Target, a bacterial protein containing a peptidase M15A C-terminal domain: MILKEGVRTLGVSRELIIAFIIVNEVFRYFDYQFVVTSITDSKHSYKSLHYSGNAFDLRTRHIKDSKIIETIVNVIKERLGKDYDVVLEPDHIHIEYQPVF

Starting binder, a nanobody of 124 residues: QVQLQESGGGLVQAGGSLRLSCAASGRTLIMLLVGWFRQAPGKEREFVATVKWLGTSTVYADFVKGRFTLSRDNAKNMVYLQMNSLKPEDTAVYYCGASSSLGIVTSPRDYDYWGQGTQVTVSS

The two are predicted to dock like this:
Amino acid sequence: MILKEGVRTLGVSRELIIAFIIVNEVFRYFDYQFVVTSITDSKHSYKSLHYSGNAFDLRTRHIKDSKIIETIVNVIKERLGKDYDVVLEPDHIHIEYQPVF
Amino acid sequence: QVQLQESGGGLVQAGGSLRLSCAASGRTLIMLLVGWFRQAPGKEREFVATVKWLGTSTVYADFVKGRFTLSRDNAKNMVYLQMNSLKPEDTAVYYCGASSSLGIVTSPRDYDYWGQGTQVTVSS
């Protein structure tokens, strides 16, 4: 797992750490670098893991085959389960902890 | 549990071709390696080729590169080994194996599931 320059990890939730571990295994399996390009973290609180920071973006531009990107998205959805939203965007994948109520 | 069943072995003349099939069944095959190994009488099981079930990474042993092609049909849970330009030294029992390794591995010890094998005999 690589963090893009300028990405802050302050406020990362337990649920995001679980997601990082699972997504890292998926990217290792597909032989692509797992690069976090953005983390939605808590506003201005260095000690607080607040749940507004339960999302991150990961890079897809280094993956040229859109079929592989679709497969990665589907495997991540399967591995993370229903409490996470996994959304494919034009140049990244957005992952958000969003538990079902 | 993953279960594997090989088919497509037989007797062929040198220079000929065979296509081996490996049928997989059981739990979902997400993030597995599926590969082929072979064992001649009195020898250890040796690596032939492996592929990531969902990826594009395929690795061949040096001795078969260019003659054998590994492919898969995920909808049918099948892995195929197309063997061309067969030589008498290719005579062996061919095994399908599966591994839960995240990276490519080529040792039989790193494979957790095995089929029963299919005999390939190449005559002079």

The site was mostly helical. One stretch of the target presented Glu25, Val26, Arg28, Tyr29 and Phe30, followed by Asp31 in a loop, and another ran from Thr71 to Arg79. The nanobody approached with all three CDR loops.

Numbering is sequential along each chain, with no antibody scheme applied. All structures and outcomes here were computed, and none was measured in an assay. Each round changed the template, the best binder up to that point, and was compared with it.

## Round 1: positions 32, 54 and 102

L32V, L54V and L102F together gave a far worse predicted binder. In the template, Leu32 (CDR1) and Leu54 (CDR2) made backbone hydrogen bonds to target Tyr29, and Leu54 also rested on target Phe30. Leu102 (CDR3) lay against target Glu25 and Arg28. The variant had no reliable placement, and the three changes could not be judged separately.

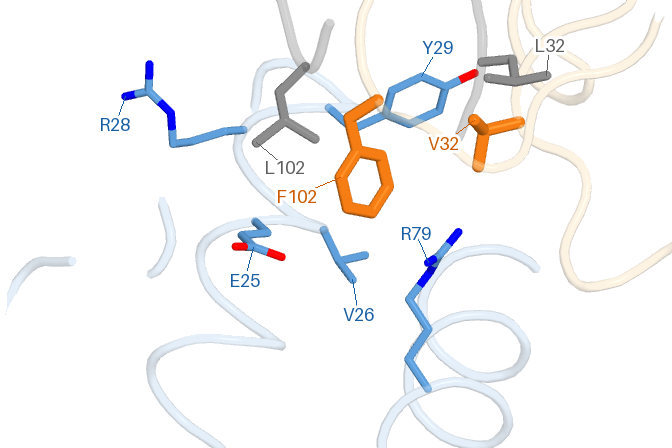
L102F and L32V near target Glu25, Arg28 and Tyr29, with old side chains gray, new ones orange and target residues blue. These views use one predicted model apiece and draw its polar contacts as dashes; a bond that most other predictions lack is treated as absent in the text.

## Round 2: position 32

As a result of L32E, much of the predicted affinity was lost. Glutamate could in principle have kept the backbone bond to target Tyr29, yet no dependable complex emerged. A charge may have been poorly tolerated in place of the nonpolar leucine.

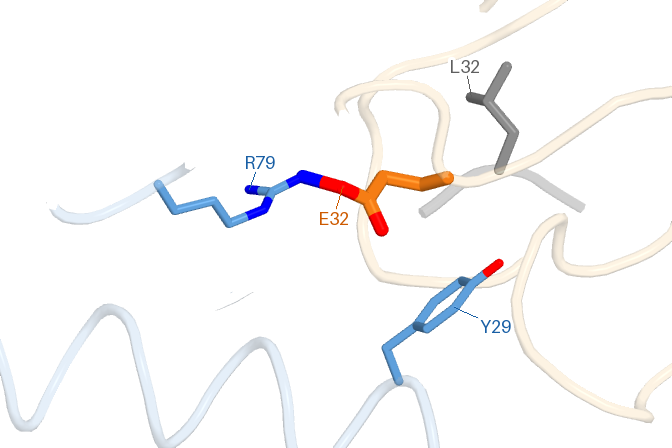
L32E with target Tyr29 and Arg79.

## Round 3: position 31

The change was M31K, and the modelled hold became far looser. Met31 in CDR1 had nestled against target Val26, Tyr29 and Val75. Lysine is similarly long and flexible, but burying its charge on that hydrophobic patch was probably costly, and the binder's position became uncertain.

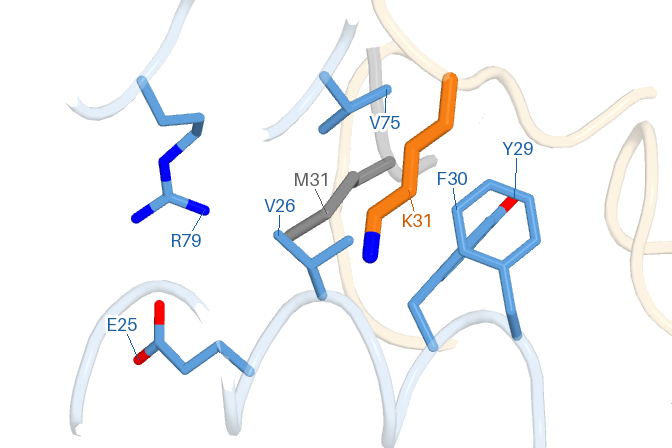
M31K with target Val26, Tyr29 and Val75.

## Round 4: position 52

According to the prediction, the K52V variant bound far worse than the template. Lys52 in CDR2 had done three jobs: it lay against target Tyr29, hydrogen-bonded to that residue's backbone and formed a salt bridge with target Asp31. Short, uncharged valine could supply neither polar interaction, which may explain why no clear pose remained.

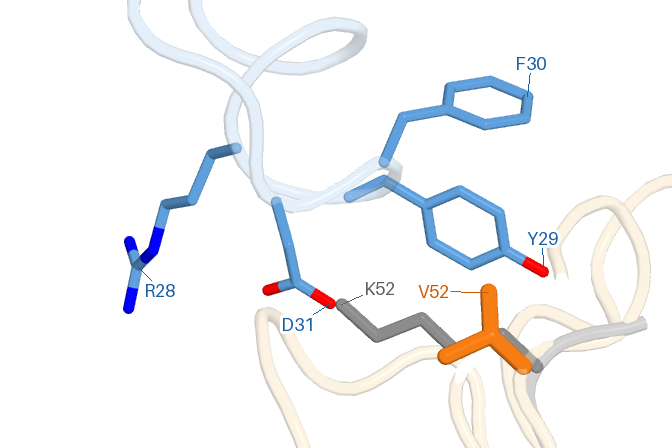
K52V laid onto the earlier pose, with target Tyr29 and Asp31.

## Round 5: position 52

With K52W swapped in, the binder ended up much weaker in the prediction. Tryptophan offered ample surface but no charge for target Asp31, and the pose was again unresolved. Taken with valine, this suggested that hydrophobic bulk could not replace the lysine's amino group.

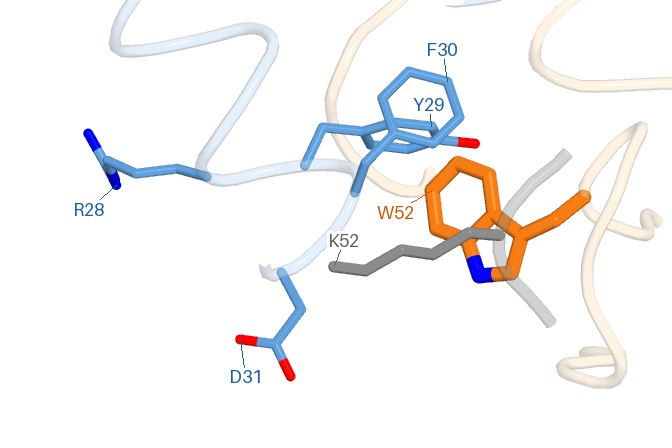
K52W with target Tyr29, Phe30 and Asp31.

## Round 6: position 32

L32V alone gave what was predicted to be a far worse binder, with no trustworthy pose. This change could therefore have accounted for round 1 by itself. The backbone bond to target Tyr29 did not explain such sensitivity. Since valine and glutamate both fared badly, leucine's particular shape may have supported the loop.

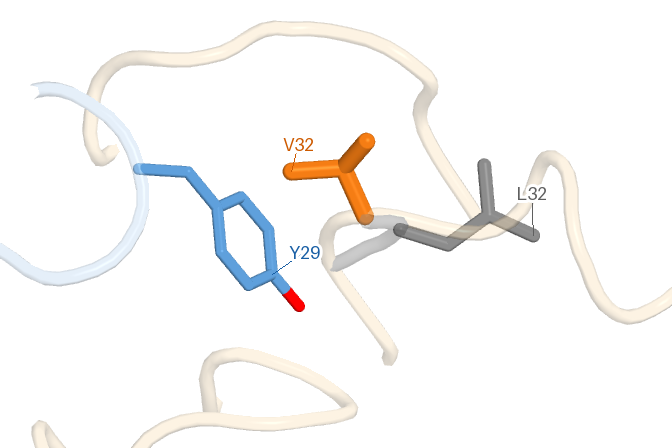
L32V laid onto the earlier pose, with target Tyr29.

## Round 7: positions 31, 52 and 57

With M31W, K52R and S57R, predicted affinity fell sharply. Tryptophan enlarged the binder's side chain on the hydrophobic patch. The arginines replaced Lys52 and Ser57, both CDR2 partners of target Asp31. Their charge suited an aspartate, but their bulk may not have, and without a credible complex the cause stayed open.

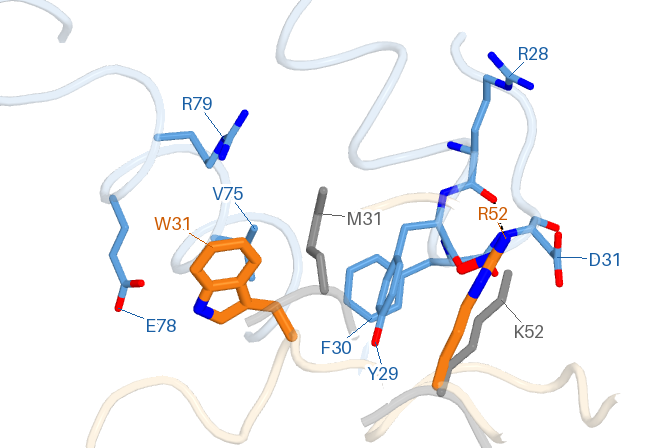
M31W and K52R with target Tyr29, Asp31 and Val75.

## Round 8: positions 31, 52, 54 and 108

The changes were M31V, K52L, L54I and P108L, and the computed hold was far looser, with no settled pose. Leucine removed the charge facing target Asp31, while valine and isoleucine put β-branched side chains by target Tyr29 and Phe30. Pro108 in CDR3 had made no lasting contact. Losing Lys52 was a plausible cause, though not isolated here.

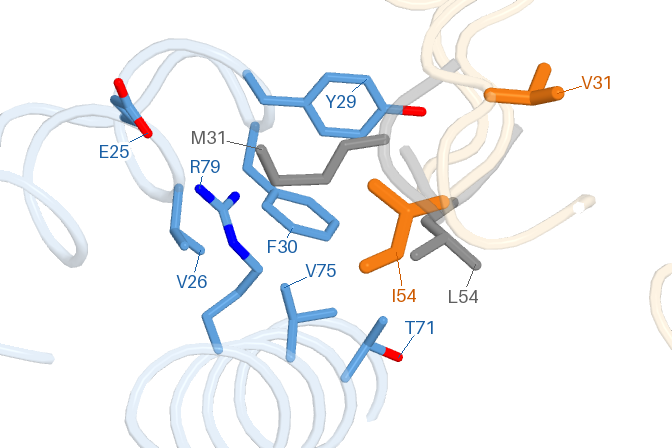
L54I and M31V laid onto the earlier pose, with target Val26, Tyr29 and Phe30.

## Round 9: positions 31, 32, 54 and 102

The variant with M31Q, L32W, L54Y and L102D was predicted to bind far worse than the template. Glutamine brought polarity to the hydrophobic patch, two binder leucines became larger aromatics, and aspartate put a negative charge where Leu102 had met target Glu25. The variant could not be placed reliably, and no single change could be blamed.

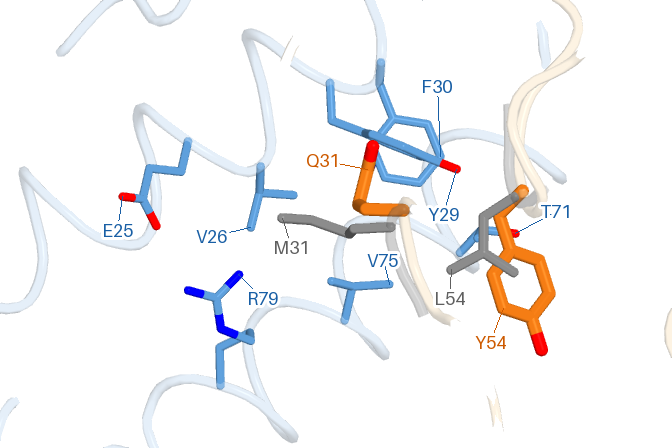
M31Q and L54Y laid onto the earlier pose, with target Val26, Tyr29 and Phe30.

## Round 10: positions 31, 52 and 102

Swapping in M31W, K52A and L102R left a much weaker predicted binder. Alanine could not bridge to target Asp31, and tryptophan may have crowded the space that Met31 had filled. Arginine in place of Leu102 would have faced both target Glu25 and the like-charged Arg28. No convincing pose was found.

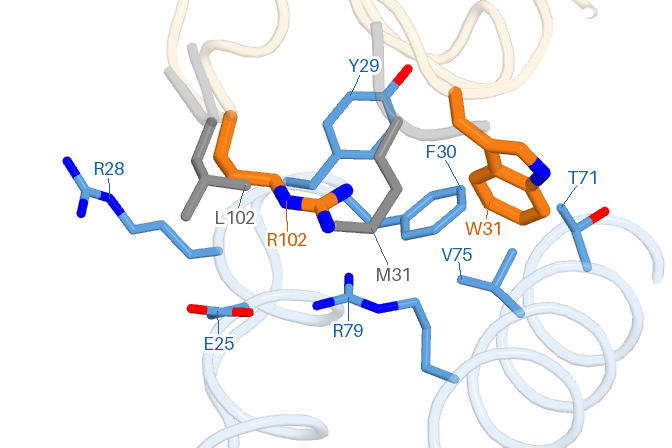
M31W and L102R with target Glu25, Arg28, Tyr29 and Val75.

## Round 11: positions 52, 54, 57 and 102

K52R, L54D, S57D and L102I made a far worse binder by prediction. The aspartates replaced a hydrophobic contact with target Phe30 and a hydrogen bond to target Asp31, which may have repelled them. Arg52 kept the binder's positive charge and Ile102 stayed nonpolar, but neither could be assessed separately, and the pose was indeterminate.

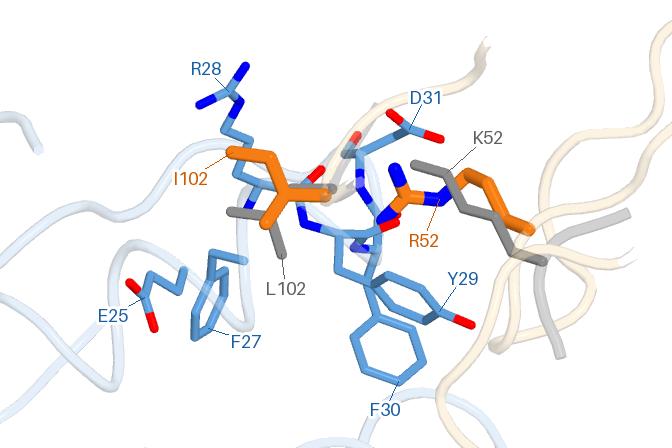
L102I and K52R with target Glu25, Arg28, Tyr29 and Asp31.

## Round 12: position 30

As a result of I30S, predicted affinity was gained. Ile30 in CDR1 had leaned on target Val75 and Glu78, whereas serine only grazed Glu78. The contacts did not explain the gain, although a small polar residue may have sat more easily beside the carboxylate. This variant became the template.

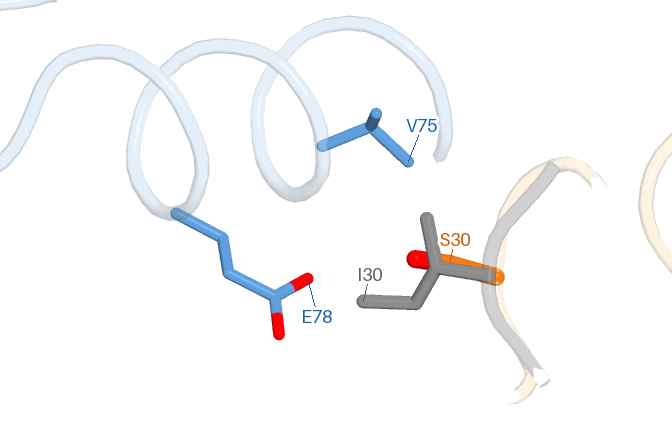
I30S with target Val75 and Glu78.

## Round 13: positions 55, 56 and 100

The changes were G55I, T56S and S100T, and the modelled hold was tighter. In CDR2, Gly55 had only brushed target Tyr29, whereas Ile55 packed against target Phe30. Position 56 had no persistent contact before or after. In CDR3, Thr100 made a backbone hydrogen bond to target Arg79 that Ser100 had lacked.

The pose also shifted. Binder Arg27 gained a salt bridge with target Glu78, binder Leu29 settled against that glutamate, and Leu32 came to rest on target Tyr29. Binder Met31 left the hydrophobic patch, so its packing had apparently been specific to the earlier pose. All three changes were carried forward, sharing the credit.

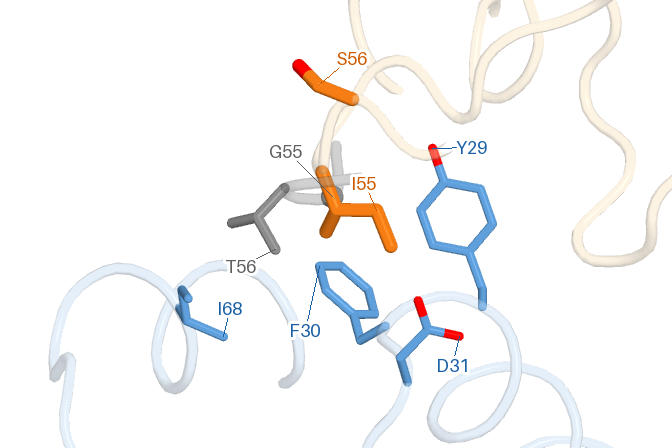
G55I and T56S with target Tyr29, Phe30 and Asp31.

## Round 14: positions 27, 29 and 33

According to the prediction, the variant with R27H, L29H and L33V bound worse than the template. In CDR1, Arg27 and Leu29 had both engaged target Glu78, and neither histidine held any contact. Histidine is shorter than arginine and mostly uncharged, so the lost salt bridge probably contributed. Val33, like Leu33, scarcely reached target Tyr29.

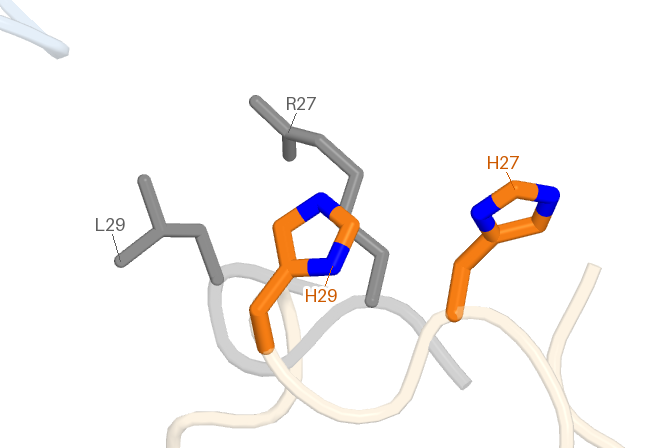
L29H and R27H, with the old binder laid onto the new pose and no target residue near enough to draw.

## Round 15: positions 54, 55, 103 and 108

With L54Y, I55S, G103R and P108L swapped in, the binder ended up stronger in the prediction. Tyr54 kept the leucine's backbone bond to target Tyr29 and its packing on Tyr29 and Phe30, and the longer side chain also reached target Thr71. Ser55 traded packing on Phe30 for a hydrogen bond to target Asp31.

In CDR3, where Gly103 had made no contact, Arg103 formed a salt bridge with target Glu25 despite the nearby positive charge of target Arg28. Leu108 stayed clear of the target, and binder Leu29 moved from target Glu78 to Asn74. The four changes entered the template together. L54Y and P108L had appeared in rounds 9 and 8, a reminder that a poor combination says little about each member.

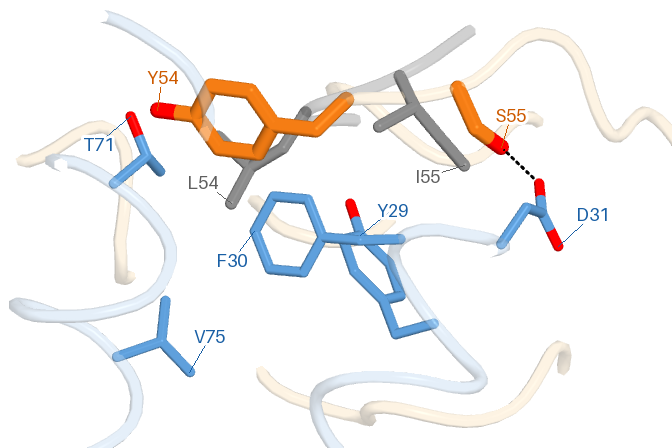
L54Y and I55S with target Tyr29, Phe30, Asp31 and Thr71.

## Round 16: positions 29, 33 and 54

L29P, L33I and Y54A yielded a far worse predicted binder. Pro29 still met target Asn74, and Ile33 remained marginal. Ala54 kept its contacts with target Tyr29 and Phe30 but lost Thr71, and Ser55 lost its bond to target Asp31. Binder Ser30 gained a hydrogen bond to target Glu78 and Leu32 reached target Val75, without compensating. The missing ring, or proline's constraint on CDR1, may have been responsible.

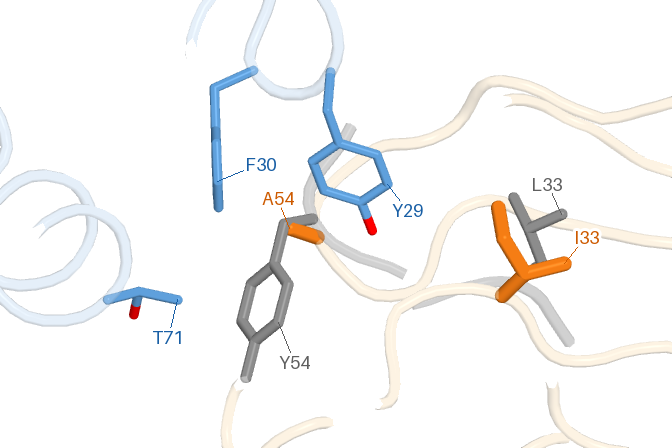
Y54A and L33I with target Tyr29, Phe30 and Thr71.

## Round 17: positions 55, 100 and 102

As a result of S55V, T100F and L102I, predicted affinity was lost. Val55 lay on target Phe30 instead of bonding to target Asp31, and the Lys52 salt bridge to that aspartate disappeared too. Phe100 kept the backbone bond to target Arg79. Ile102 covered the residues that Leu102 now covered, target Glu25, Val26, Tyr29 and Arg79. Leaving Asp31 without these partners was the likeliest cost.

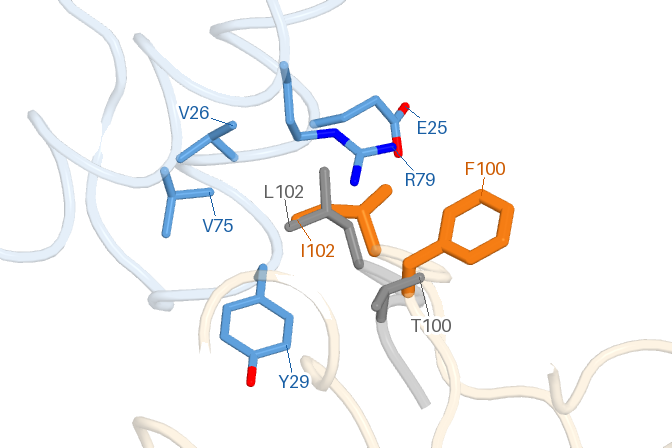
L102I and T100F with target Glu25, Val26, Tyr29 and Arg79.

## Round 18: positions 101, 102 and 103

The changes were S101T, L102W and R103S, and the computed hold was far looser. Trp102 kept the leucine's contacts and added target Val75, but Thr101 lost the serine's faint touch on target Tyr29. Ser103 gave up the salt bridge with target Glu25, and Ser55 again lost its bond to target Asp31. The extra bulk apparently did not repay these polar losses, and may have displaced the binder.

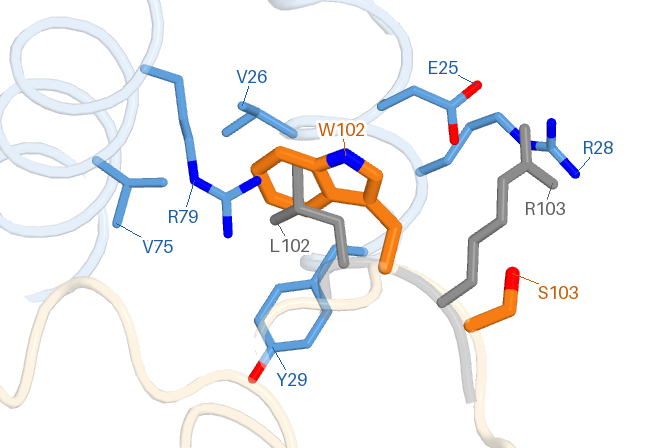
L102W and R103S with target Glu25, Arg28, Tyr29 and Val75.

## What the predictions favored

The best design came from round 15 and carried I30S, L54Y, G55S, T56S, S100T, G103R and P108L. It was predicted to bind far better than the starting nanobody, through a confidently modelled interface.

Final sequence: QVQLQESGGGLVQAGGSLRLSCAASGRTLSMLLVGWFRQAPGKEREFVATVKWYSSSTVYADFVKGRFTLSRDNAKNMVYLQMNSLKPEDTAVYYCGASTSLRIVTSLRDYDYWGQGTQVTVSS

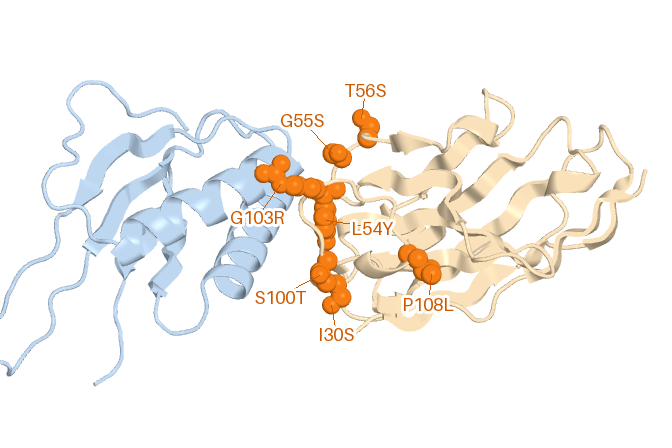
The final complex, with the target pale blue, the binder pale orange and the side chains that differ from the start as orange spheres.

The predictions favored a binder built around target Tyr29, which received backbone hydrogen bonds from Leu32, Trp53 and Tyr54 and packing from Leu32, Lys52, Tyr54 and Leu102. Single changes gave the firmest evidence, favoring leucine at binder position 32, lysine at 52 facing target Asp31, serine over isoleucine at 30 and, in the starting pose, methionine over lysine at 31.

Combined changes suggested the rest. The preferred binder had an aromatic at 54 spanning target Phe30 and Thr71, a small hydrogen-bond donor at 55 for Asp31, and a long cation at 103 for Glu25. It also had a medium aliphatic residue at 102, a backbone bond from 100 to target Arg79, and Leu29 against target Asn74. The changes to avoid were those that replaced Leu32 or Lys52, put charge on the hydrophobic patch, or traded the polar partners of target Asp31 and Glu25 for more hydrophobic surface.